Biochemist: The target is a YlbF family regulator from Thermincola, or possibly one domain of it: MTVLEKAKELAQAIAECDELKEVRAAETRMTLDPDAQDILREFQIKQREFYNIQVNGGELTEEQKRDVERIENRMSQNEYIRKFVGAQERFEALLNSVNMIIAQAISGNSGCGCGDNGAADCCDSGCSGCN

The starting minibinder is: SKSSSSLLRYLEAATEAAKAAEKSDDDDGAEEAWQKLWELASELSKGGDFSSRLAYVLILIFMLKISR

Predicted complex (target, then binder):
Amino acid sequence: MTVLEKAKELAQAIAECDELKEVRAAETRMTLDPDAQDILREFQIKQREFYNIQVNGGELTEEQKRDVERIENRMSQNEYIRKFVGAQERFEALLNSVNMIIAQAISGNSGCGCGDNGAADCCDSGCSGCN
Amino acid sequence: SKSSSSLLRYLEAATEAAKAAEKSDDDDGAEEAWQKLWELASELSKGGDFSSRLAYVLILIFMLKISR
Repeated sequence: MTVLEKAKELAQAIAECDELKEVRAAETRMTLDPDAQDILREFQIKQREFYNIQVNGGELTEEQKRDVERIENRMSQNEYIRKFVGAQERFEALLNSVNMIIAQAISGNSGCGCGDNGAADCCDSGCSGCN
Repeated sequence: SKSSSSLLRYLEAATEAAKAAEKSDDDDGAEEAWQKLWELASELSKGGDFSSRLAYVLILIFMLKISR
């Protein structure tokens, strides 16, 4: 059994996992909500406006900054947008766990990143060195 | 809370990445823009407020769409 064959099995498990199903379900419910549709459309328009301003070397006006703040607040109040954000976060947490398993297998123990202080004290200030 | 700072920070970083992607002959600029976007995502992932969580999710979605 090759690494690539196992990777295909993993990919299938990810494609079928509850976390991804939740993301897709949350996205569908969000796209059917008229308020969420309006909020997302307005945000797309603001993204396009910001891109055009930045390409021309400009800055957002105070009114445009207030518009972004208004959109952010509306997103935070929409139940379906909040649920989509949560579902996406849970799926990302799964992917991060998978990545950590792979990383640990390659390095044997990458959780702390203790230096090479090898004497009697393994990881005196190890938490500061985990970066 | 920090009104709109997280969403505005996302807009700035994503716009820089989109600009870099359009300039196909500036690979150093594109790599730097992507690195800054990842650094922002790392910072936002530590936030517990909705603004940080929203911006973090938007970065992940943006990166997936760009990679297509």

All structures and outcomes here are computed, not measured.

The first round is Phe50→Leu, in the binder's third helix. If that variant were made, would its predicted grip loosen?

Structural biologist: The binder's Phe50 rests against the target's Met75, Ser76, Arg82 and Val85. Yes, the predicted grip loosens greatly, and no reliable bound arrangement emerges. Leucine is also hydrophobic, but probably lacks the broad, flat face needed to cover this patch.

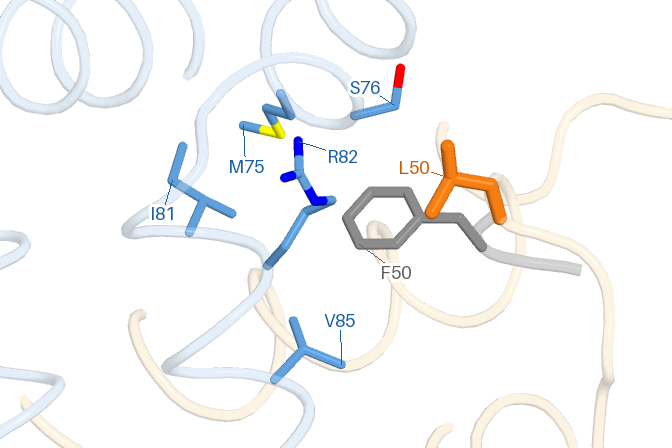
Phe50→Leu beside target Met75, Ser76, Ile81, Arg82 and Val85, with the old side chain gray, the new one orange and target residues blue. Each close-up shows one of several predicted models, with close polar atoms joined by dashes; some don't hold up in repeat predictions, and the text doesn't count them.

Biochemist: Is the target predicted to be bound less tightly after Leu7→Met?

Structural biologist: Leu7, in the binder's first helix, sits against target Phe43, Val68 and Glu72. Yes, less tightly, and the variant has no dependable placement. Flexible, unbranched methionine may fill that space less snugly than leucine.

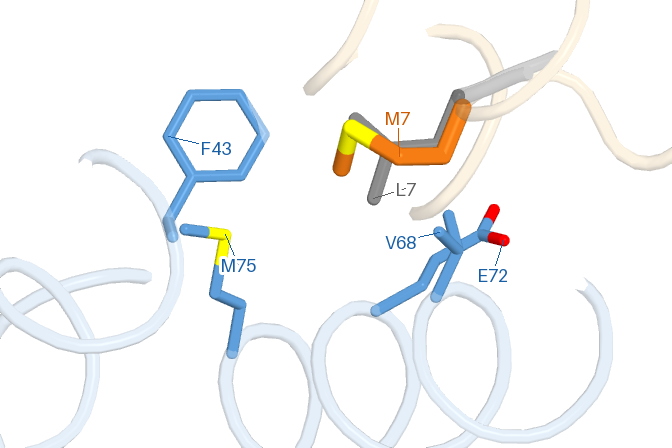
Leu7→Met with target Phe43, Val68, Glu72 and Met75.

Biochemist: Would dropping Ala18→Gly from the panel mean missing a better predicted binder?

Structural biologist: Ala18, further along the first helix, touches target Tyr51. No, drop it; predicted binding declines, and the docking becomes uncertain. Glycine removes the methyl group that meets the ring and probably makes the helix floppier too.

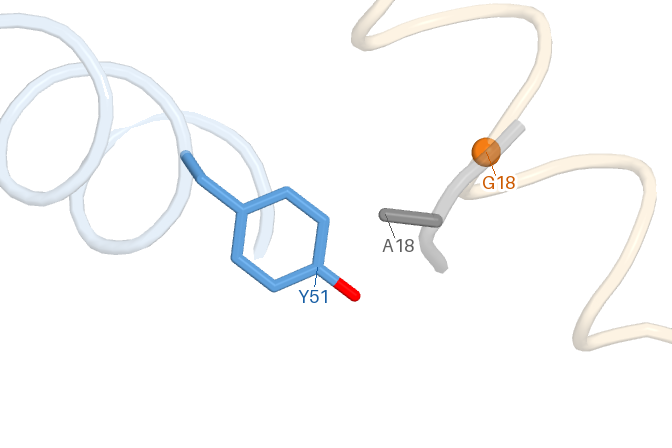
Ala18→Gly with target Tyr51.

Biochemist: Estimate whether Ser6→Pro improves, impairs or maintains binding.

Structural biologist: Ser6, near the start of the binder's first helix, only grazes target Glu72. The mutation likely improves predicted binding, and this variant becomes the incumbent. Proline also just brushes Glu72, but the backbone of binder Leu7 gains a hydrogen bond to that glutamate. Proline is often comfortable at the start of a helix, and may hold the neighboring backbone in position.

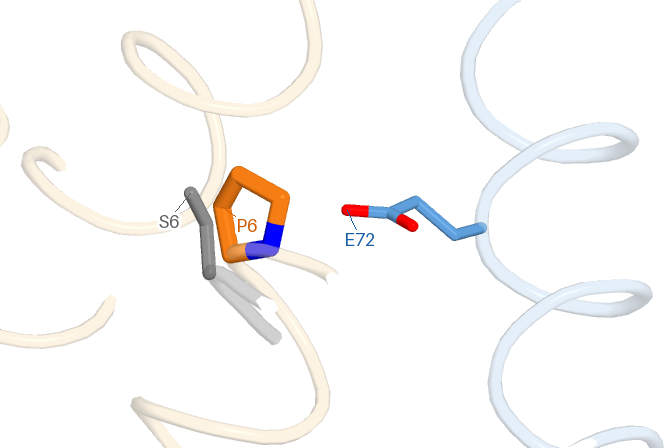
Ser6→Pro with target Glu72.

Biochemist: Is it true, as my colleague thinks, that Leu11→Tyr is predicted to bind more poorly than the incumbent?

Structural biologist: Leu11, in the first helix, nestles among target Phe43, Gln47, Phe50 and Val68. Yes, the prediction agrees with your colleague. Tyrosine keeps those partners, reaches target Lys46 and hydrogen-bonds to the backbone of Phe43. Elsewhere, binder Leu7 picks up target Ile71, and binder Tyr56 picks up Glu92. These gains don't explain the decline; perhaps the larger, more polar ring fits awkwardly.

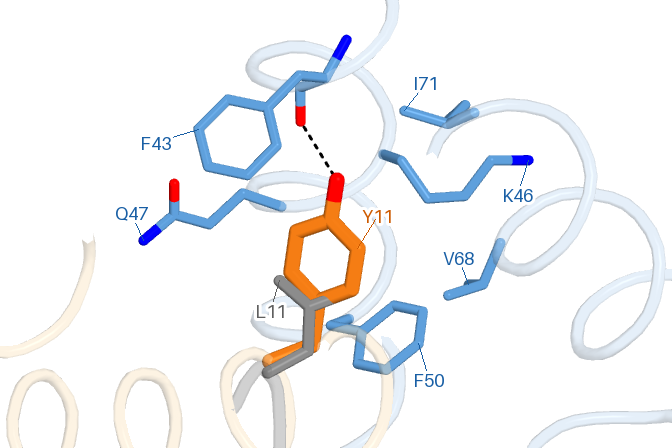
Leu11→Tyr with target Phe43, Lys46, Gln47, Phe50, Val68 and Ile71.

Biochemist: Tighter or looser predicted binding after Arg53→Lys?

Structural biologist: Arg53, in the binder's third helix, forms a salt bridge with target Glu89 and lies near the like-charged Arg82. Much looser, in the prediction. Yet lysine keeps the bridge, while binder Tyr10 gains a hydrogen bond to target Gln47 and binder Val57 gains contact with Val85. The contacts don't account for the loss, but positive charge alone appears insufficient here.

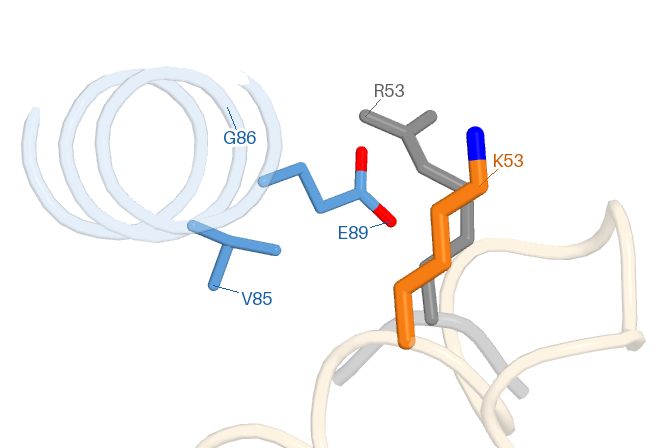
Arg53→Lys with target Val85, Gly86 and Glu89.

Biochemist: If a variant with both Lys19→Val and Ile61→Leu were made, would its modelled grip loosen?

Structural biologist: Lys19, in the first helix, lies against target Tyr51, Gln54 and Val55, while Ile61, in the third, meets Phe84. No, the modelled grip tightens, and both mutations join the incumbent. Each new residue keeps the same partners, although binder Leu11 loses target Val68. Valine may suit its uncharged surroundings, and leucine generally favors helices more than isoleucine does, but neither mutation can be credited separately.

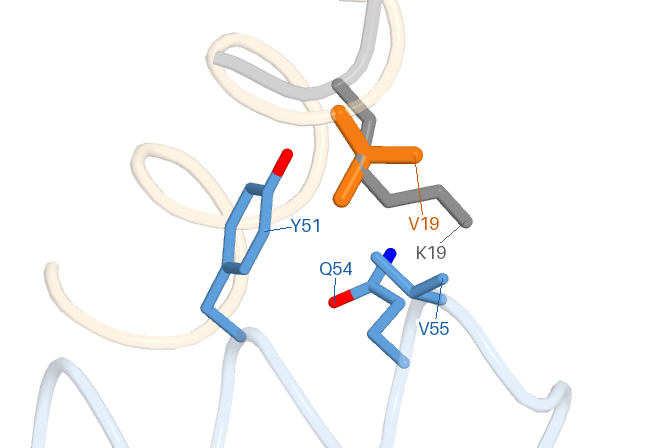
Lys19→Val with target Tyr51, Gln54 and Val55.

Biochemist: Is the target expected to be bound less tightly after Leu8→Phe with Leu61→His?

Structural biologist: Leu8, in the first helix, contacts target Lys65 and Val68, and Leu61 leans on Phe84. Yes, less tightly in the prediction. The new phenylalanine also reaches target Phe50 and Leu60, binder Leu11 regains Val68, and binder Thr15 trades packing against Gln54 for a hydrogen bond. Histidine, however, makes no lasting contact. Losing the hydrophobic contact with Phe84 is a plausible cause, though either mutation could be responsible.

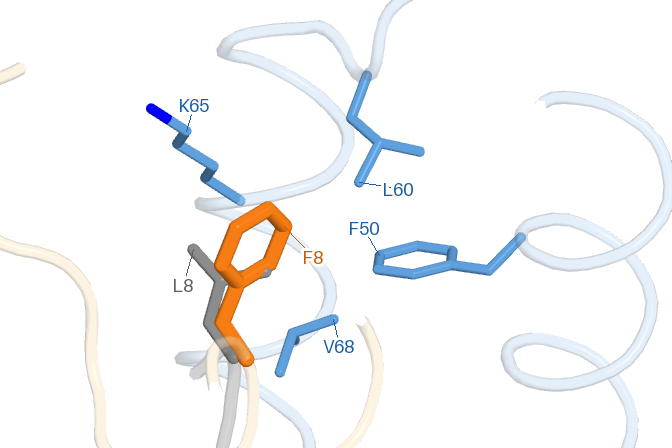
Leu8→Phe with target Phe50, Leu60, Lys65 and Val68.

Biochemist: If I left Glu12→Trp with Thr15→Leu off the panel, would I miss a better predicted binder?

Structural biologist: Both are in the first helix, where Glu12 skims target Phe50, Gln54 and Lys65, and Thr15 presses against Phe50, Tyr51 and Gln54. No, leave it off; predicted binding falls sharply, with no convincing complex. Two bulkier side chains a turn apart may crowd this face, though their effects can't be separated.

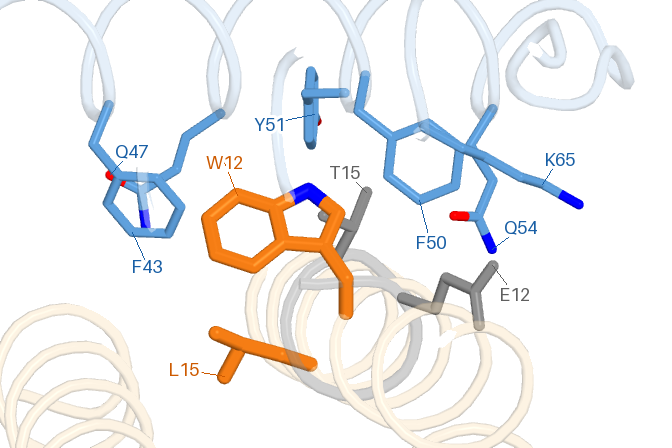
Thr15→Leu and Glu12→Trp, overlaid on the earlier design's pose, with target Phe43, Gln47, Phe50, Tyr51, Gln54 and Lys65.

Biochemist: Would you estimate that Leu60→Lys improves, impairs or maintains binding?

Structural biologist: The binder's Leu60, in the third helix, lies against target Glu92. The mutation likely improves predicted binding, and it enters the incumbent. Lysine preserves the contact and adds a salt bridge. Its hydrocarbon stem can stand in for leucine while its tip complements the acid, which probably explains the gain.

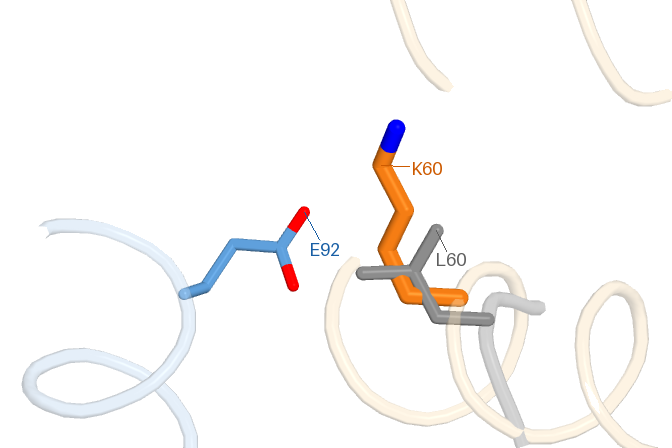
Leu60→Lys with target Glu92.

Biochemist: My colleague expects Trp38→Ser to bind more poorly than the incumbent. Does the prediction agree?

Structural biologist: Trp38, in the binder's second helix, has no consistent contact with the target. No, predicted binding is comparable, so the incumbent stays. Serine makes no steady contact either, suggesting that this position contributes little to the interface.

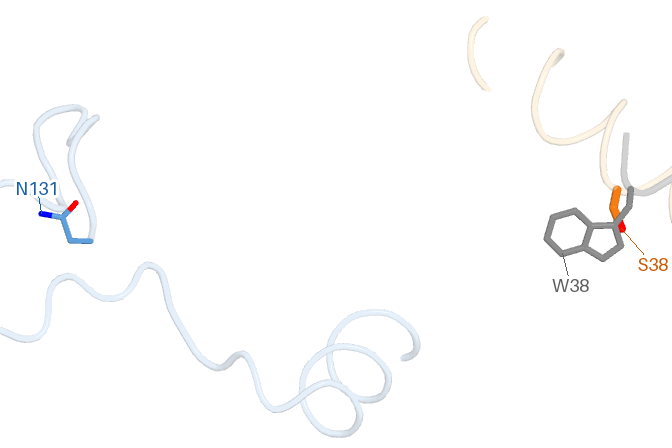
Trp38→Ser with target Asn131.

Biochemist: And Trp38→Arg: tighter or looser in the model?

Structural biologist: This replaces the same unengaged tryptophan. Neither, really; modelled binding is about level, and the mutation isn't kept. Arginine finds no regular partner on the target, so charge seems to matter as little as size here.

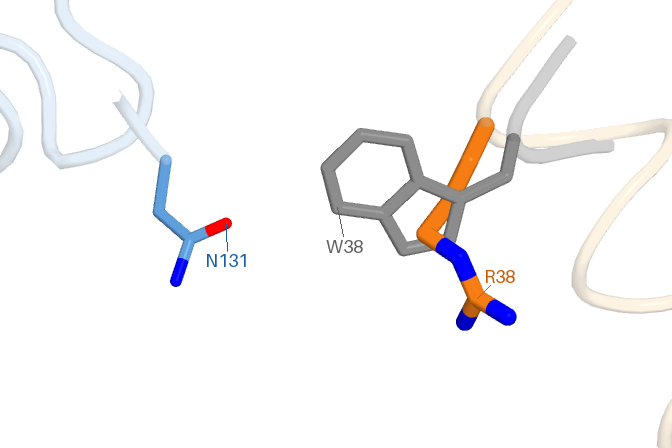
Trp38→Arg with target Asn131.

Biochemist: Would a variant carrying Tyr10→Leu and Tyr56→Gln be predicted to lose grip?

Structural biologist: Tyr10, in the first helix, rests on target Phe43, and Tyr56, in the third, only brushes Glu92. Yes, the predicted grip loosens greatly, leaving no trustworthy binding mode. Losing the ring against Phe43 may be the cause, but Tyr56 could also matter, perhaps by supporting the binder's fold.

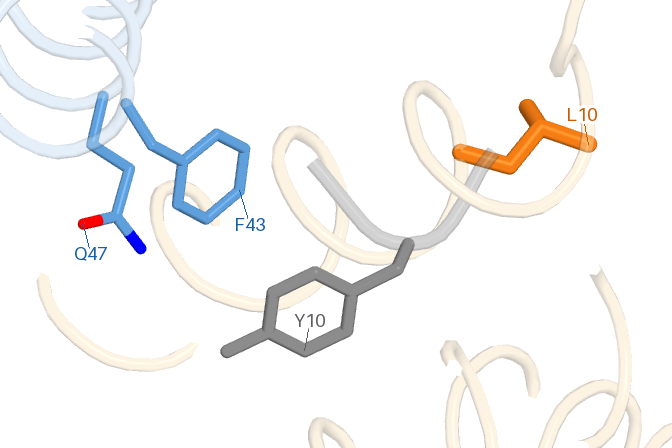
Tyr10→Leu, overlaid on the earlier design's pose, with target Phe43 and Gln47.

Biochemist: Will the modelled hold on the target be less tight after Glu16→Lys?

Structural biologist: Glu16, in the binder's first helix, makes glancing contact with target Gln54. No, the modelled hold is about equally tight, and the incumbent stands. Lysine settles more fully against Gln54, but a neutral partner at the interface's edge probably has little preference between the charges.

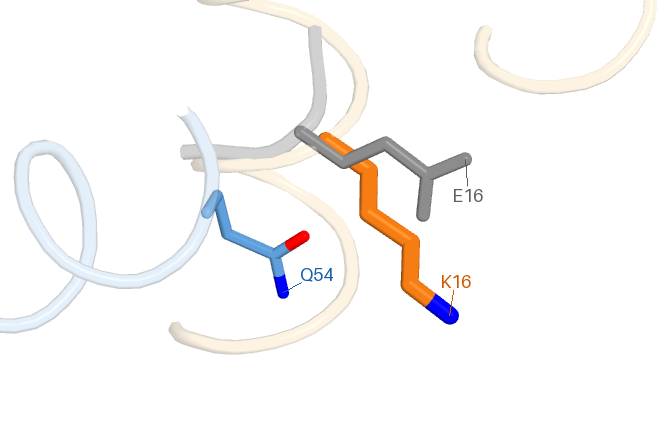
Glu16→Lys with target Gln54.

Biochemist: Would skipping Trp38→Arg combined with Ser52→His mean missing a better predicted binder?

Structural biologist: Neither Trp38 nor Ser52, in the binder's third helix, stays in touch with the target. No, it is predicted to bind about the same, and isn't adopted. Neither replacement engages the target. Binder Ser51 loses its hydrogen bond to target Glu72, which suggests that bond is dispensable in this setting.

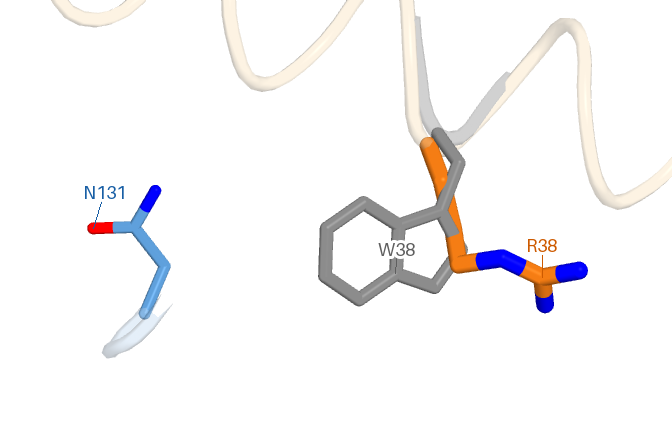
Trp38→Arg with target Asn131.

Biochemist: What is your estimate for Thr15→Ala: does it improve, impair or maintain binding?

Structural biologist: In the incumbent, Thr15 contacts target Phe50 and Tyr51. The mutation likely maintains predicted binding, so threonine stays. Alanine keeps the target's Phe50 but loses Tyr51, while binder Glu16 comes to rest on Gln54. A small side chain seems sufficient, with no need for the hydroxyl.

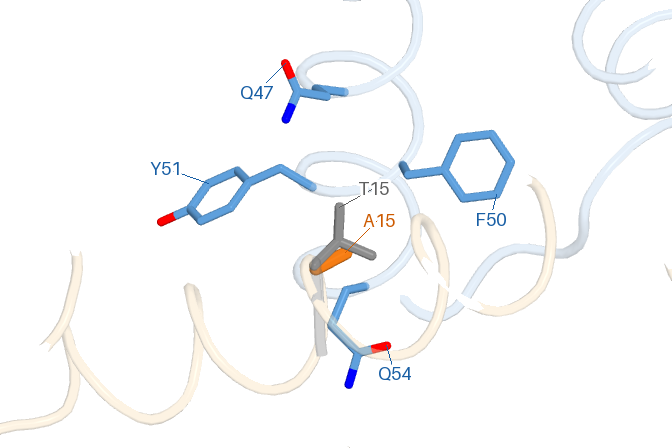
Thr15→Ala with target Gln47, Phe50, Tyr51 and Gln54.

Biochemist: My colleague thinks Lys60→Pro will bind more poorly than the incumbent. What does the model say?

Structural biologist: Binder Lys60 lies along target Glu92 and forms a salt bridge with it. It sides with your colleague: predicted binding is far weaker, with no credible docking. Proline removes the charge and, lacking a backbone amide hydrogen, probably disrupts the third helix. Position 6 differs, since a helix's opening residues need no such hydrogen.

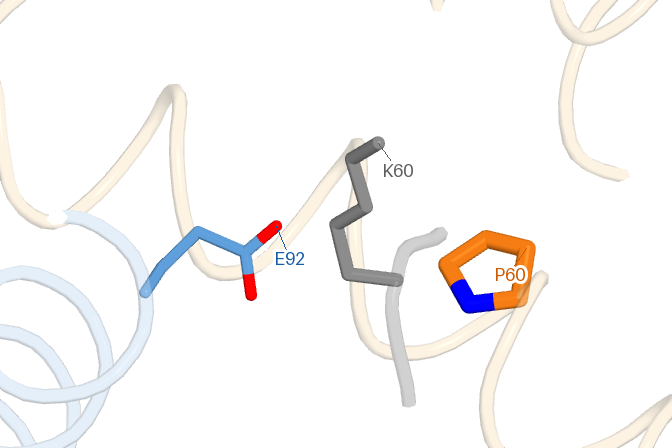
Lys60→Pro, overlaid on the earlier design's pose, with target Glu92.

Biochemist: Tighter or looser predicted binding after Leu8→Tyr with Phe50→His?

Structural biologist: Binder Leu8 meets target Lys65 and Val68, and binder Phe50 covers Ser76, Arg82 and Val85. Far looser in the prediction, and the variant finds no reliable seat. Smaller, more polar histidine may fail to replace phenylalanine, as leucine did, but the tyrosine could contribute too.

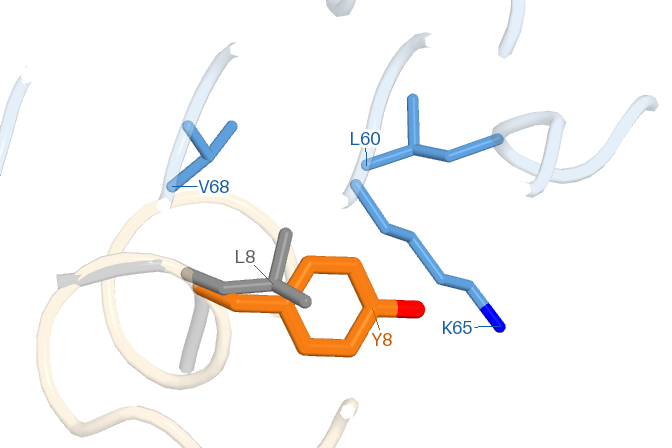
Leu8→Tyr with target Leu60, Lys65 and Val68.

Biochemist: Which design comes out best overall?

Structural biologist: The one carrying Ser6→Pro, Lys19→Val, Ile61→Leu and Leu60→Lys. It is predicted to bind far better than the starting design, with a confidently modelled interface. Its sequence is: SKSSSPLLRYLEAATEAAVAAEKSDDDDGAEEAWQKLWELASELSKGGDFSSRLAYVLIKLFMLKISR

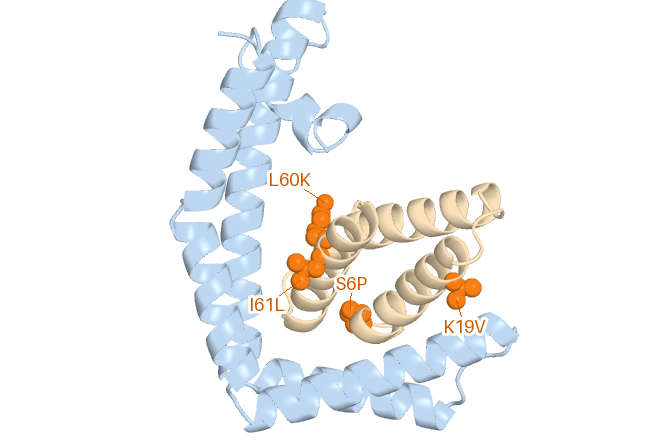
The whole final complex, with the target pale blue, the binder pale orange and side chains that differ from the start as orange spheres.

Biochemist: So what does this target want from a binder?

Structural biologist: The predictions favor two helices presenting mostly hydrophobic faces, with polar partners for the target's glutamates. On the binder's first helix, they favor leucines at 7, 8 and 11 and tyrosine at 10, together covering target Phe43, Gln47, Phe50, Lys65 and Val68. Compact residues at 15, 18 and 19 suit the area around target Tyr51, which binder Glu22 hydrogen-bonds. Proline at 6 seems to help the neighboring backbone engage target Glu72.

On the third helix, they favor phenylalanine at 50 against target Ser76, Arg82 and Val85. Aliphatic residues at 54, 57, 58 and 61 meet target Met75, Gln88, Phe43 and Phe84. Arginine at 53 pairs with target Glu89, and lysine at 60 with Glu92. Binder positions 16, 38 and 52 tolerate the changes tried.

The predictions disfavor methionine at 7, tyrosine at 11, glycine at 18, leucine at 50, lysine at 53 and proline at 60. Added bulk at 8, 12 and 15, histidine at 50 or 61, and replacing tyrosines 10 and 56 are also suspect, though tried only in pairs. Extra contacts alone do not guarantee better predicted binding; shape and chemistry appear to matter more.